The target is a Pseudomonas protein annotated as a lysozyme inhibitor LprI-like N-terminal domain-containing protein: MKSIFLALALIATGAHAAEESENNPCDAVENDIQTLECSAYSRSTAEDLLKDNYASLNERMQAAYGKNPTQLADITAKLKTAQQQWLKTRDADCAVEAFPATAGSKAFTIAQNDCVARMSDERSEFLESIGQE

The starting binder is a nanobody (VHH): QLQLVETGGGLVKPGGSLRLSCVVSGFHVRTFYMAWVRQAPGKELEWVSSIQRSRGITYYEDSVKGRFTISTDNAKNTLYLQMSSLKPEDTAVYYCARVLAYRWRPSYWGQGTQVTVSS

Folding the sequences together gives this model.
Amino acid sequence: MKSIFLALALIATGAHAAEESENNPCDAVENDIQTLECSAYSRSTAEDLLKDNYASLNERMQAAYGKNPTQLADITAKLKTAQQQWLKTRDADCAVEAFPATAGSKAFTIAQNDCVARMSDERSEFLESIGQE
Amino acid sequence: QLQLVETGGGLVKPGGSLRLSCVVSGFHVRTFYMAWVRQAPGKELEWVSSIQRSRGITYYEDSVKGRFTISTDNAKNTLYLQMSSLKPEDTAVYYCARVLAYRWRPSYWGQGTQVTVSS
């Protein structure tokens, strides 16, 4: 039913050609399978938002410092280094947070996904705060 | 300072239209999930619609689909909800929110704007 509706919406409305998802697995979570699905959706969505915010920050740095190539190169290199190191820290911390659960279990995967989603949302907020003067 | 300010509510007859506005400061509406949620008297909060503009993704609760349209004006850093074919069951306080991807949870809320649909 929903897949038929989604197909009709794409065909019938043309003007909304962007991909839309009507299913959010976090809308009604009642069991472990749905919890796992929501945690995976949360992680994927948070990682996509983080990539978008990182790209947006680089655009803002280009706009702010583009006429000073040395300064732009410096802040861009610092931002890249900070992001790479932070990603490693995130993954390591989330492995520690999930440690009490049995490896390979749904509980382990949920704990890891939730941790990655939470930390990535927080990182996105931090990146957005930079350069808002 | 993060701030979300809703306006545009009011009294309207069934079948009427309203446009809600949410002026945002402290972050870019384009790069986060933004949402309208509502609370009818004596009821729990209910999702209405959400948008992530930079990715072109929108979502609508089934009861408002085809009647409500969420949008942004990035130059004004403003979120909108165009409401048409309003029904008495749409009566609620409408809130603008920034939404965390984590468990799809609101993180910041406005003060809300009252919408009343009555004969």

The site is largely helical. Target residues Thr45, Ala46 and Leu49 offer nonpolar surface, while Asp48, Asp52, Asp114, Asp121, Glu125 and Glu128 make much of the rest acidic. Numbering is sequential along each chain, with no antibody scheme.

Every structure and binding effect described here is computed, not measured. Each trial alters the parent sequence, meaning the best design so far, and only improvements carry forward.

## Trial 1: H28R

What does H28R do in CDR1? It is predicted to stabilize the complex and enters the parent sequence. His28 hydrogen-bonds to target Glu128 and Gln132. In a shifted pose, Arg28 gives up Gln132 but forms a salt bridge with Glu128, which may outweigh its closeness to the target's positive Arg60.

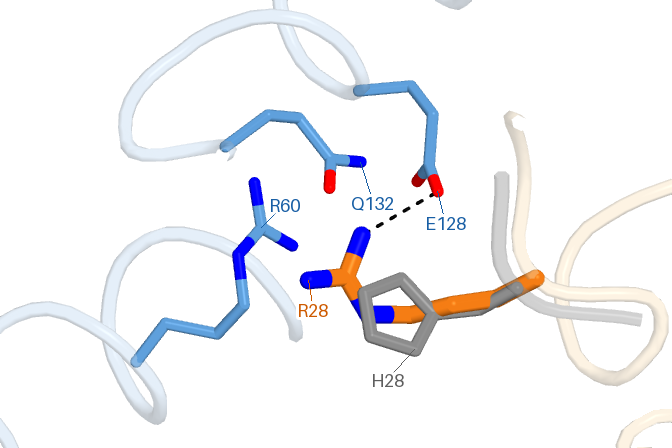
H28R, with the old side chain gray, the new one orange, and target Arg60, Glu128 and Gln132 blue. Here and below, any dashes link polar atoms that lie close in one sampled model; a bond that most other predictions lack is treated as absent in the text.

## Trial 2: R28W

How does R28W fare at the same position? It is predicted to destabilize the complex greatly. Tryptophan cannot form arginine's salt bridge to target Glu128 and may be too bulky, but the variant has no reliable pose to confirm either explanation.

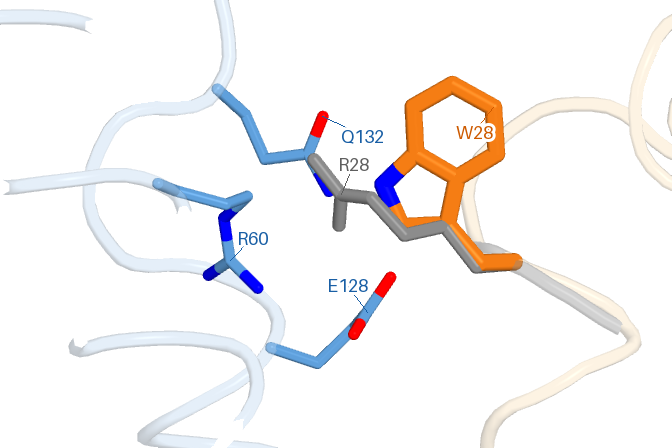
R28W laid onto the parent's pose, with target Arg60, Glu128 and Gln132.

## Trial 3: R53A

Does R53A in CDR2 matter? Predicted stability is about the same, so Arg53 stays. Neither side chain touches the target consistently, and new polar contacts from binder Thr31 and Arg55 bring no clear benefit.

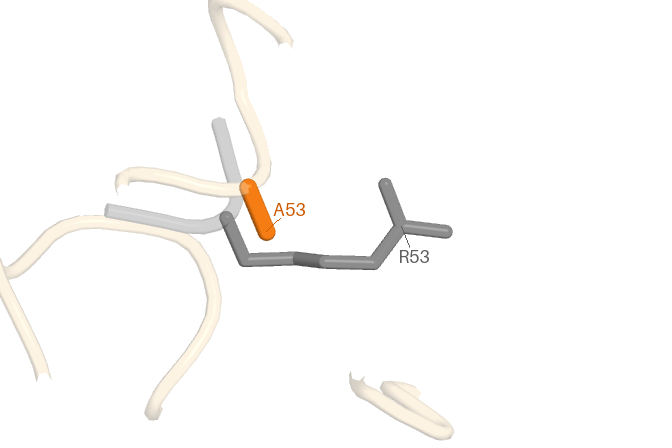
R53A, with no target residue near enough to draw.

## Trial 4: Y33V

What follows from Y33V in CDR1? A large stabilization is predicted, and Val33 is carried forward. Tyr33 lies against target Thr45 and Leu49, whereas valine meets only Leu49. However, the pose shifts, bringing binder Thr31 against target Asp52 and binder Gln52 against Leu49. Removing the ring probably lets its neighbours settle better, despite some contacts lost elsewhere.

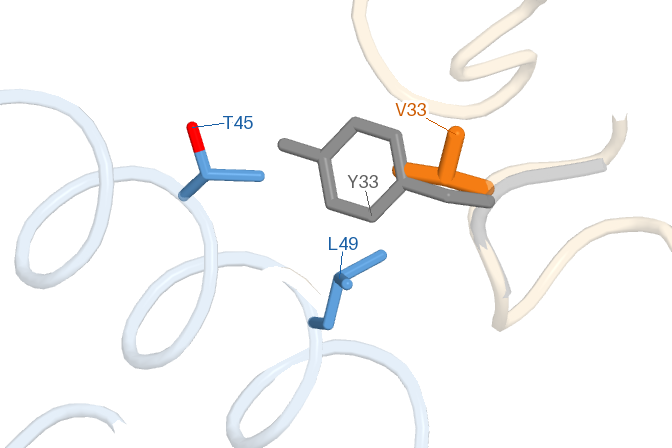
Y33V, with the old binder laid onto the new pose beside target Thr45 and Leu49.

## Trial 5: L100F and W104P

What about pairing L100F with W104P in CDR3? Together they are predicted to destabilize the complex. Phe100 keeps leucine's contact with target Asp121 but loses Glu125. Pro104 retains target Cys26, without tryptophan's packing against Tyr41 and Thr45 or its hydrogen bond to Ser42. Either substitution could be responsible.

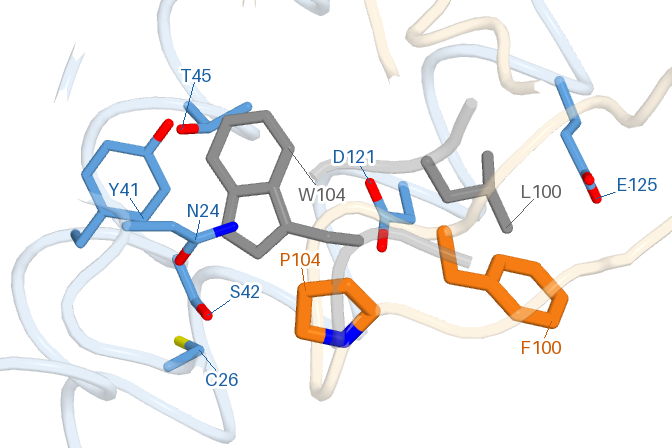
L100F and W104P, with target Cys26, Tyr41, Ser42, Thr45, Asp121 and Glu125.

## Trial 6: R55K

Does R55K in CDR2 make a difference? The prediction is essentially unchanged, and Arg55 remains. Lysine still rests against target Asp48 but loses the salt bridge, suggesting that this particular ion pair contributes little.

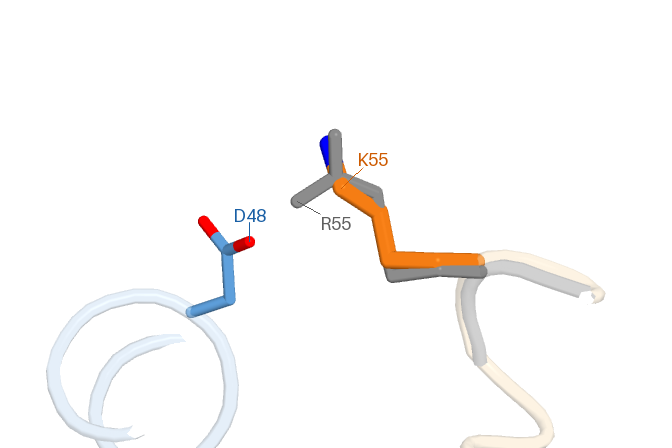
R55K beside target Asp48.

## Trial 7: Y102Q and W104L

How does the complex respond to Y102Q and W104L in CDR3? The pair is predicted to destabilize it severely. In the parent, Tyr102 lies against target Asp114, Ala117 and Arg118, and Trp104 against Cys26, Tyr41 and Thr45. Losing both rings plausibly removes much of that packing, though the variant cannot be placed with confidence and the two effects cannot be separated.

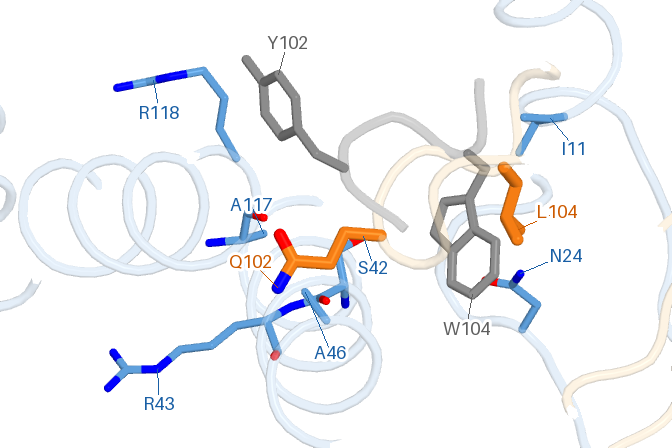
Y102Q and W104L laid onto the parent's pose, with target residues including Asn24, Ser42, Ala117 and Arg118.

## Trial 8: V33F

What happens with V33F? The modelled complex is strongly destabilized. Phenylalanine touches target Leu49 as valine does, but the pose moves: binder Thr31 leaves target Asp52, Leu100 leaves target Glu125, and Trp104 loses its hydrogen bond to target Ser42. As with tyrosine, a ring here seems to disturb the surrounding fit.

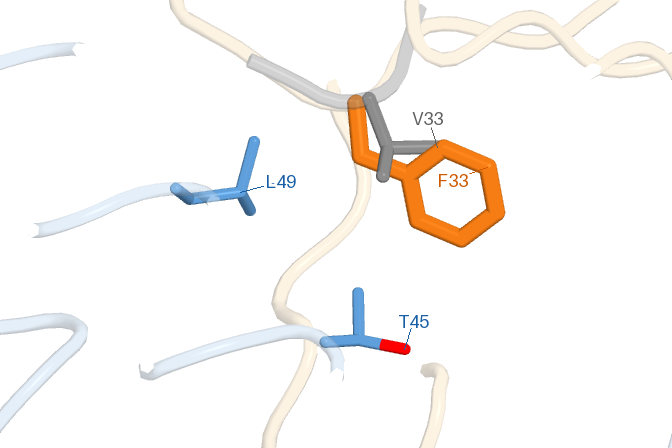
V33F with target Thr45 and Leu49.

## Trial 9: R28D and L100Y

Where does combining R28D in CDR1 with L100Y in CDR3 lead? Predicted stability stays roughly level, and neither is kept. Asp28 has no steady partner, so both the salt bridge to target Glu128 and the like-charge encounter with Arg60 disappear. Tyr100 preserves leucine's packing and adds a hydrogen bond to target Glu125. Gains and losses may cancel.

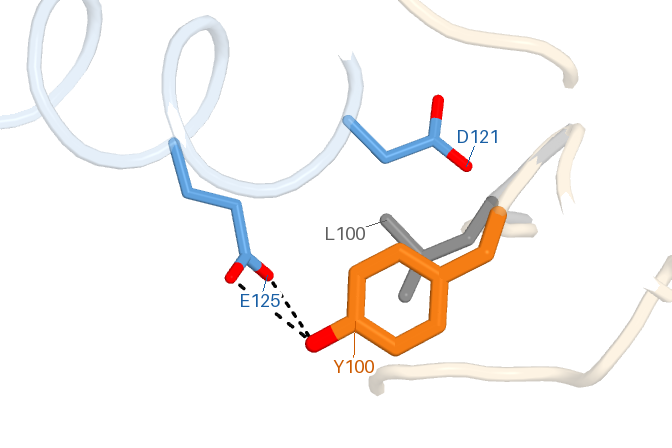
L100Y with target Asp121 and Glu125.

## Trial 10: A101H

What is the effect of A101H in CDR3? A large destabilization is predicted, with no dependable pose. Ala101 sits against target Thr45 and Ala46 while its backbone hydrogen-bonds to Ser42 and Asp121. Such a close approach probably leaves room for a methyl group but not for histidine's ring.

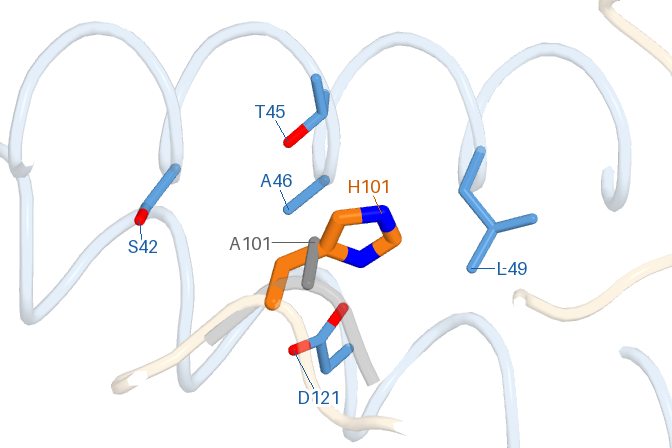
A101H with target Ser42, Thr45, Ala46, Leu49 and Asp121.

## Trial 11: R103K and S107N

Do R103K and S107N in CDR3 change the picture? They leave computed stability about where it is and are not adopted. Arg103 has no steady contact in this parent, while Lys103 makes a backbone hydrogen bond to target Ser42, to which binder Trp104 loses its own bond. Asn107 hydrogen-bonds to target Glu125 just as serine does.

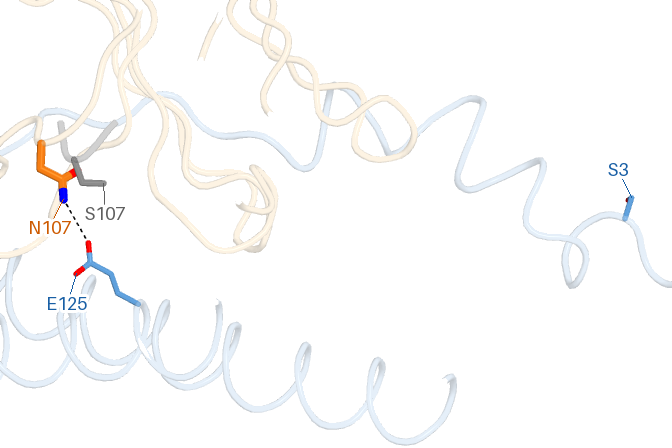
S107N with target Ser3 and Glu125.

## Trial 12: T31L and V33L

What do T31L and V33L do together in CDR1? They are predicted to stabilize the complex, and both join the parent sequence. Leu31 loses threonine's side-chain hydrogen bond to target Asn53 but extends its packing to Ser56. Leu33 reaches target Thr45 as well as Leu49, and in the shifted pose binder Arg103 gains a salt bridge to target Asp114. The leucines may fill the space more completely, though neither can be credited alone.

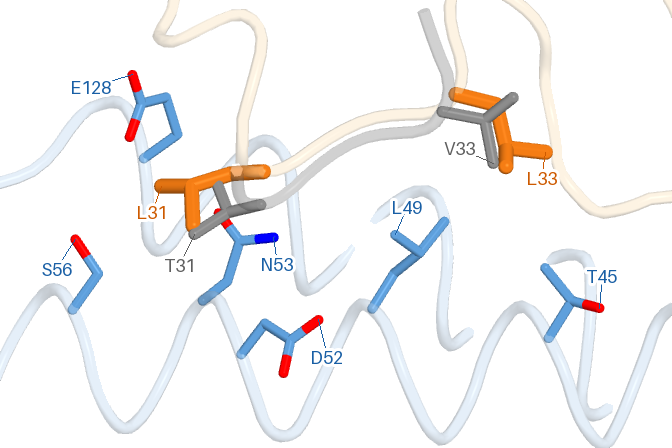
T31L and V33L with target Thr45, Leu49, Asp52, Asn53 and Ser56.

## Trial 13: L31F

How does L31F compare? It is predicted to destabilize the complex substantially. Phe31 keeps the backbone hydrogen bond to target Asn53 but no longer packs against that residue. Binder Arg28 also loses its salt bridge to target Glu128, and Leu33 its contact with target Thr45, suggesting that the ring displaces CDR1.

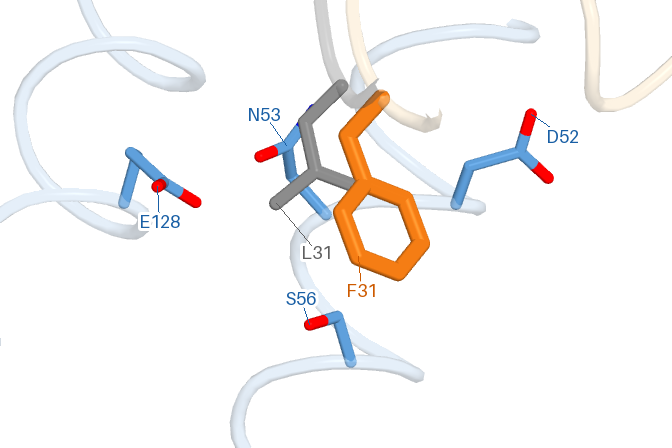
L31F with target Asp52, Asn53, Ser56 and Glu128.

## Trial 14: L33F

And L33F? The prediction is a sharp destabilization. Leucine spans target Thr45 and Leu49, while phenylalanine holds only Thr45. That loss alone hardly explains the size of the effect, but the result matches the other aromatic residues tried here.

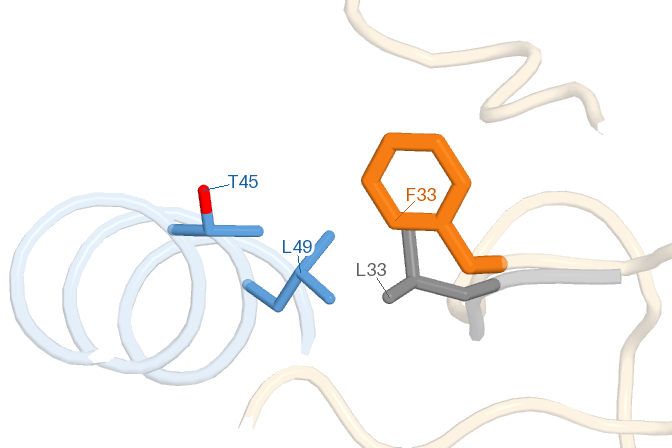
L33F with target Thr45 and Leu49.

## Trial 15: W104F

What comes of W104F in CDR3? It is predicted to be about neutral, so Trp104 stays. Phenylalanine keeps tryptophan's contacts with target Asn24, Cys26 and Tyr41 and adds Thr45. A smaller aromatic ring appears sufficient for this patch.

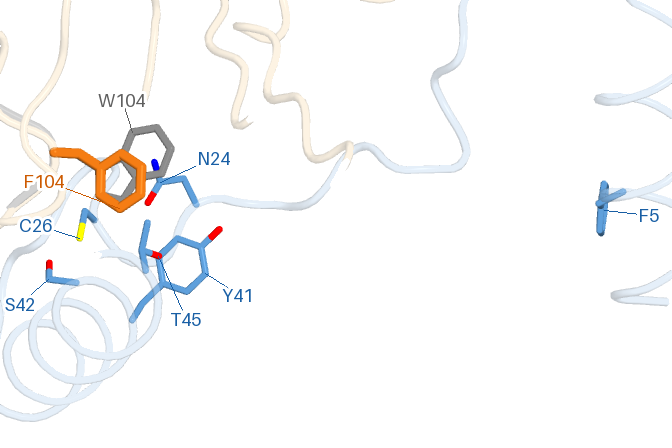
W104F with target Asn24, Cys26, Tyr41 and Thr45.

## Trial 16: Y102K

How does Y102K in CDR3 turn out? It is predicted to destabilize the complex heavily, and no trustworthy pose emerges. Tyr102 covers target Asp114, Ala117 and Arg118. Lysine could in principle pair with Asp114, but it lacks the ring's flat surface and may be repelled by Arg118.

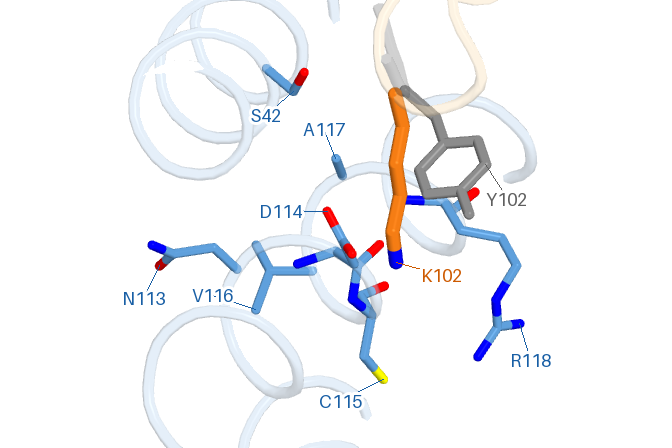
Y102K laid onto the parent's pose, with target residues including Asp114, Ala117 and Arg118.

## What this target wants

The best design carries H28R, T31L and Y33L, the last by way of valine, and is predicted to form a far more stable complex than the start: QLQLVETGGGLVKPGGSLRLSCVVSGFRVRLFLMAWVRQAPGKELEWVSSIQRSRGITYYEDSVKGRFTISTDNAKNTLYLQMSSLKPEDTAVYYCARVLAYRWRPSYWGQGTQVTVSS

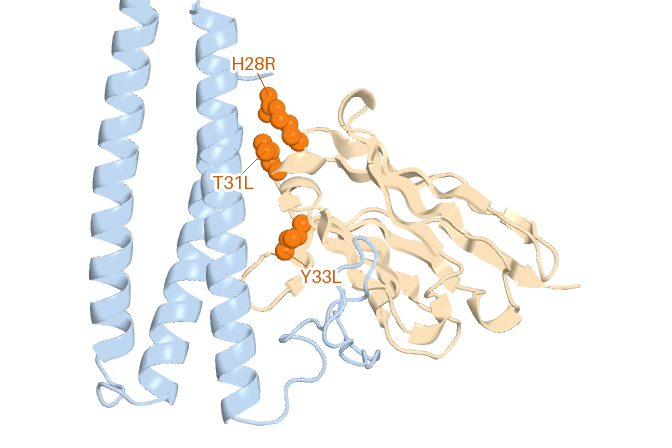
The final complex, with the target pale blue, the binder pale orange and side chains that differ from the start as orange spheres.

In CDR1, the predictions favor aliphatic side chains: Leu31 against target Asp52, Asn53 and Ser56, together with Leu33 against Thr45 and Leu49. Valine also serves at 33. Arginine at 28, paired with target Glu128, is preferred to histidine, although aspartate is tolerated alongside L100Y.

In CDR3, they favor a small Ala101 whose backbone can reach target Ser42 and Asp121, Tyr102 across target Asp114, Ala117 and Arg118, and tryptophan or phenylalanine at 104 beside target Cys26 and Tyr41. Binder positions 53, 55, 103 and 107 tolerate the substitutions tried.

They argue against tryptophan at 28, phenylalanine at 31, aromatic rings at 33, bulk at 101 and lysine at 102. Although the site is acidic, its modelled preferences seem to depend more on side-chain size and shape than on the amount of positive charge.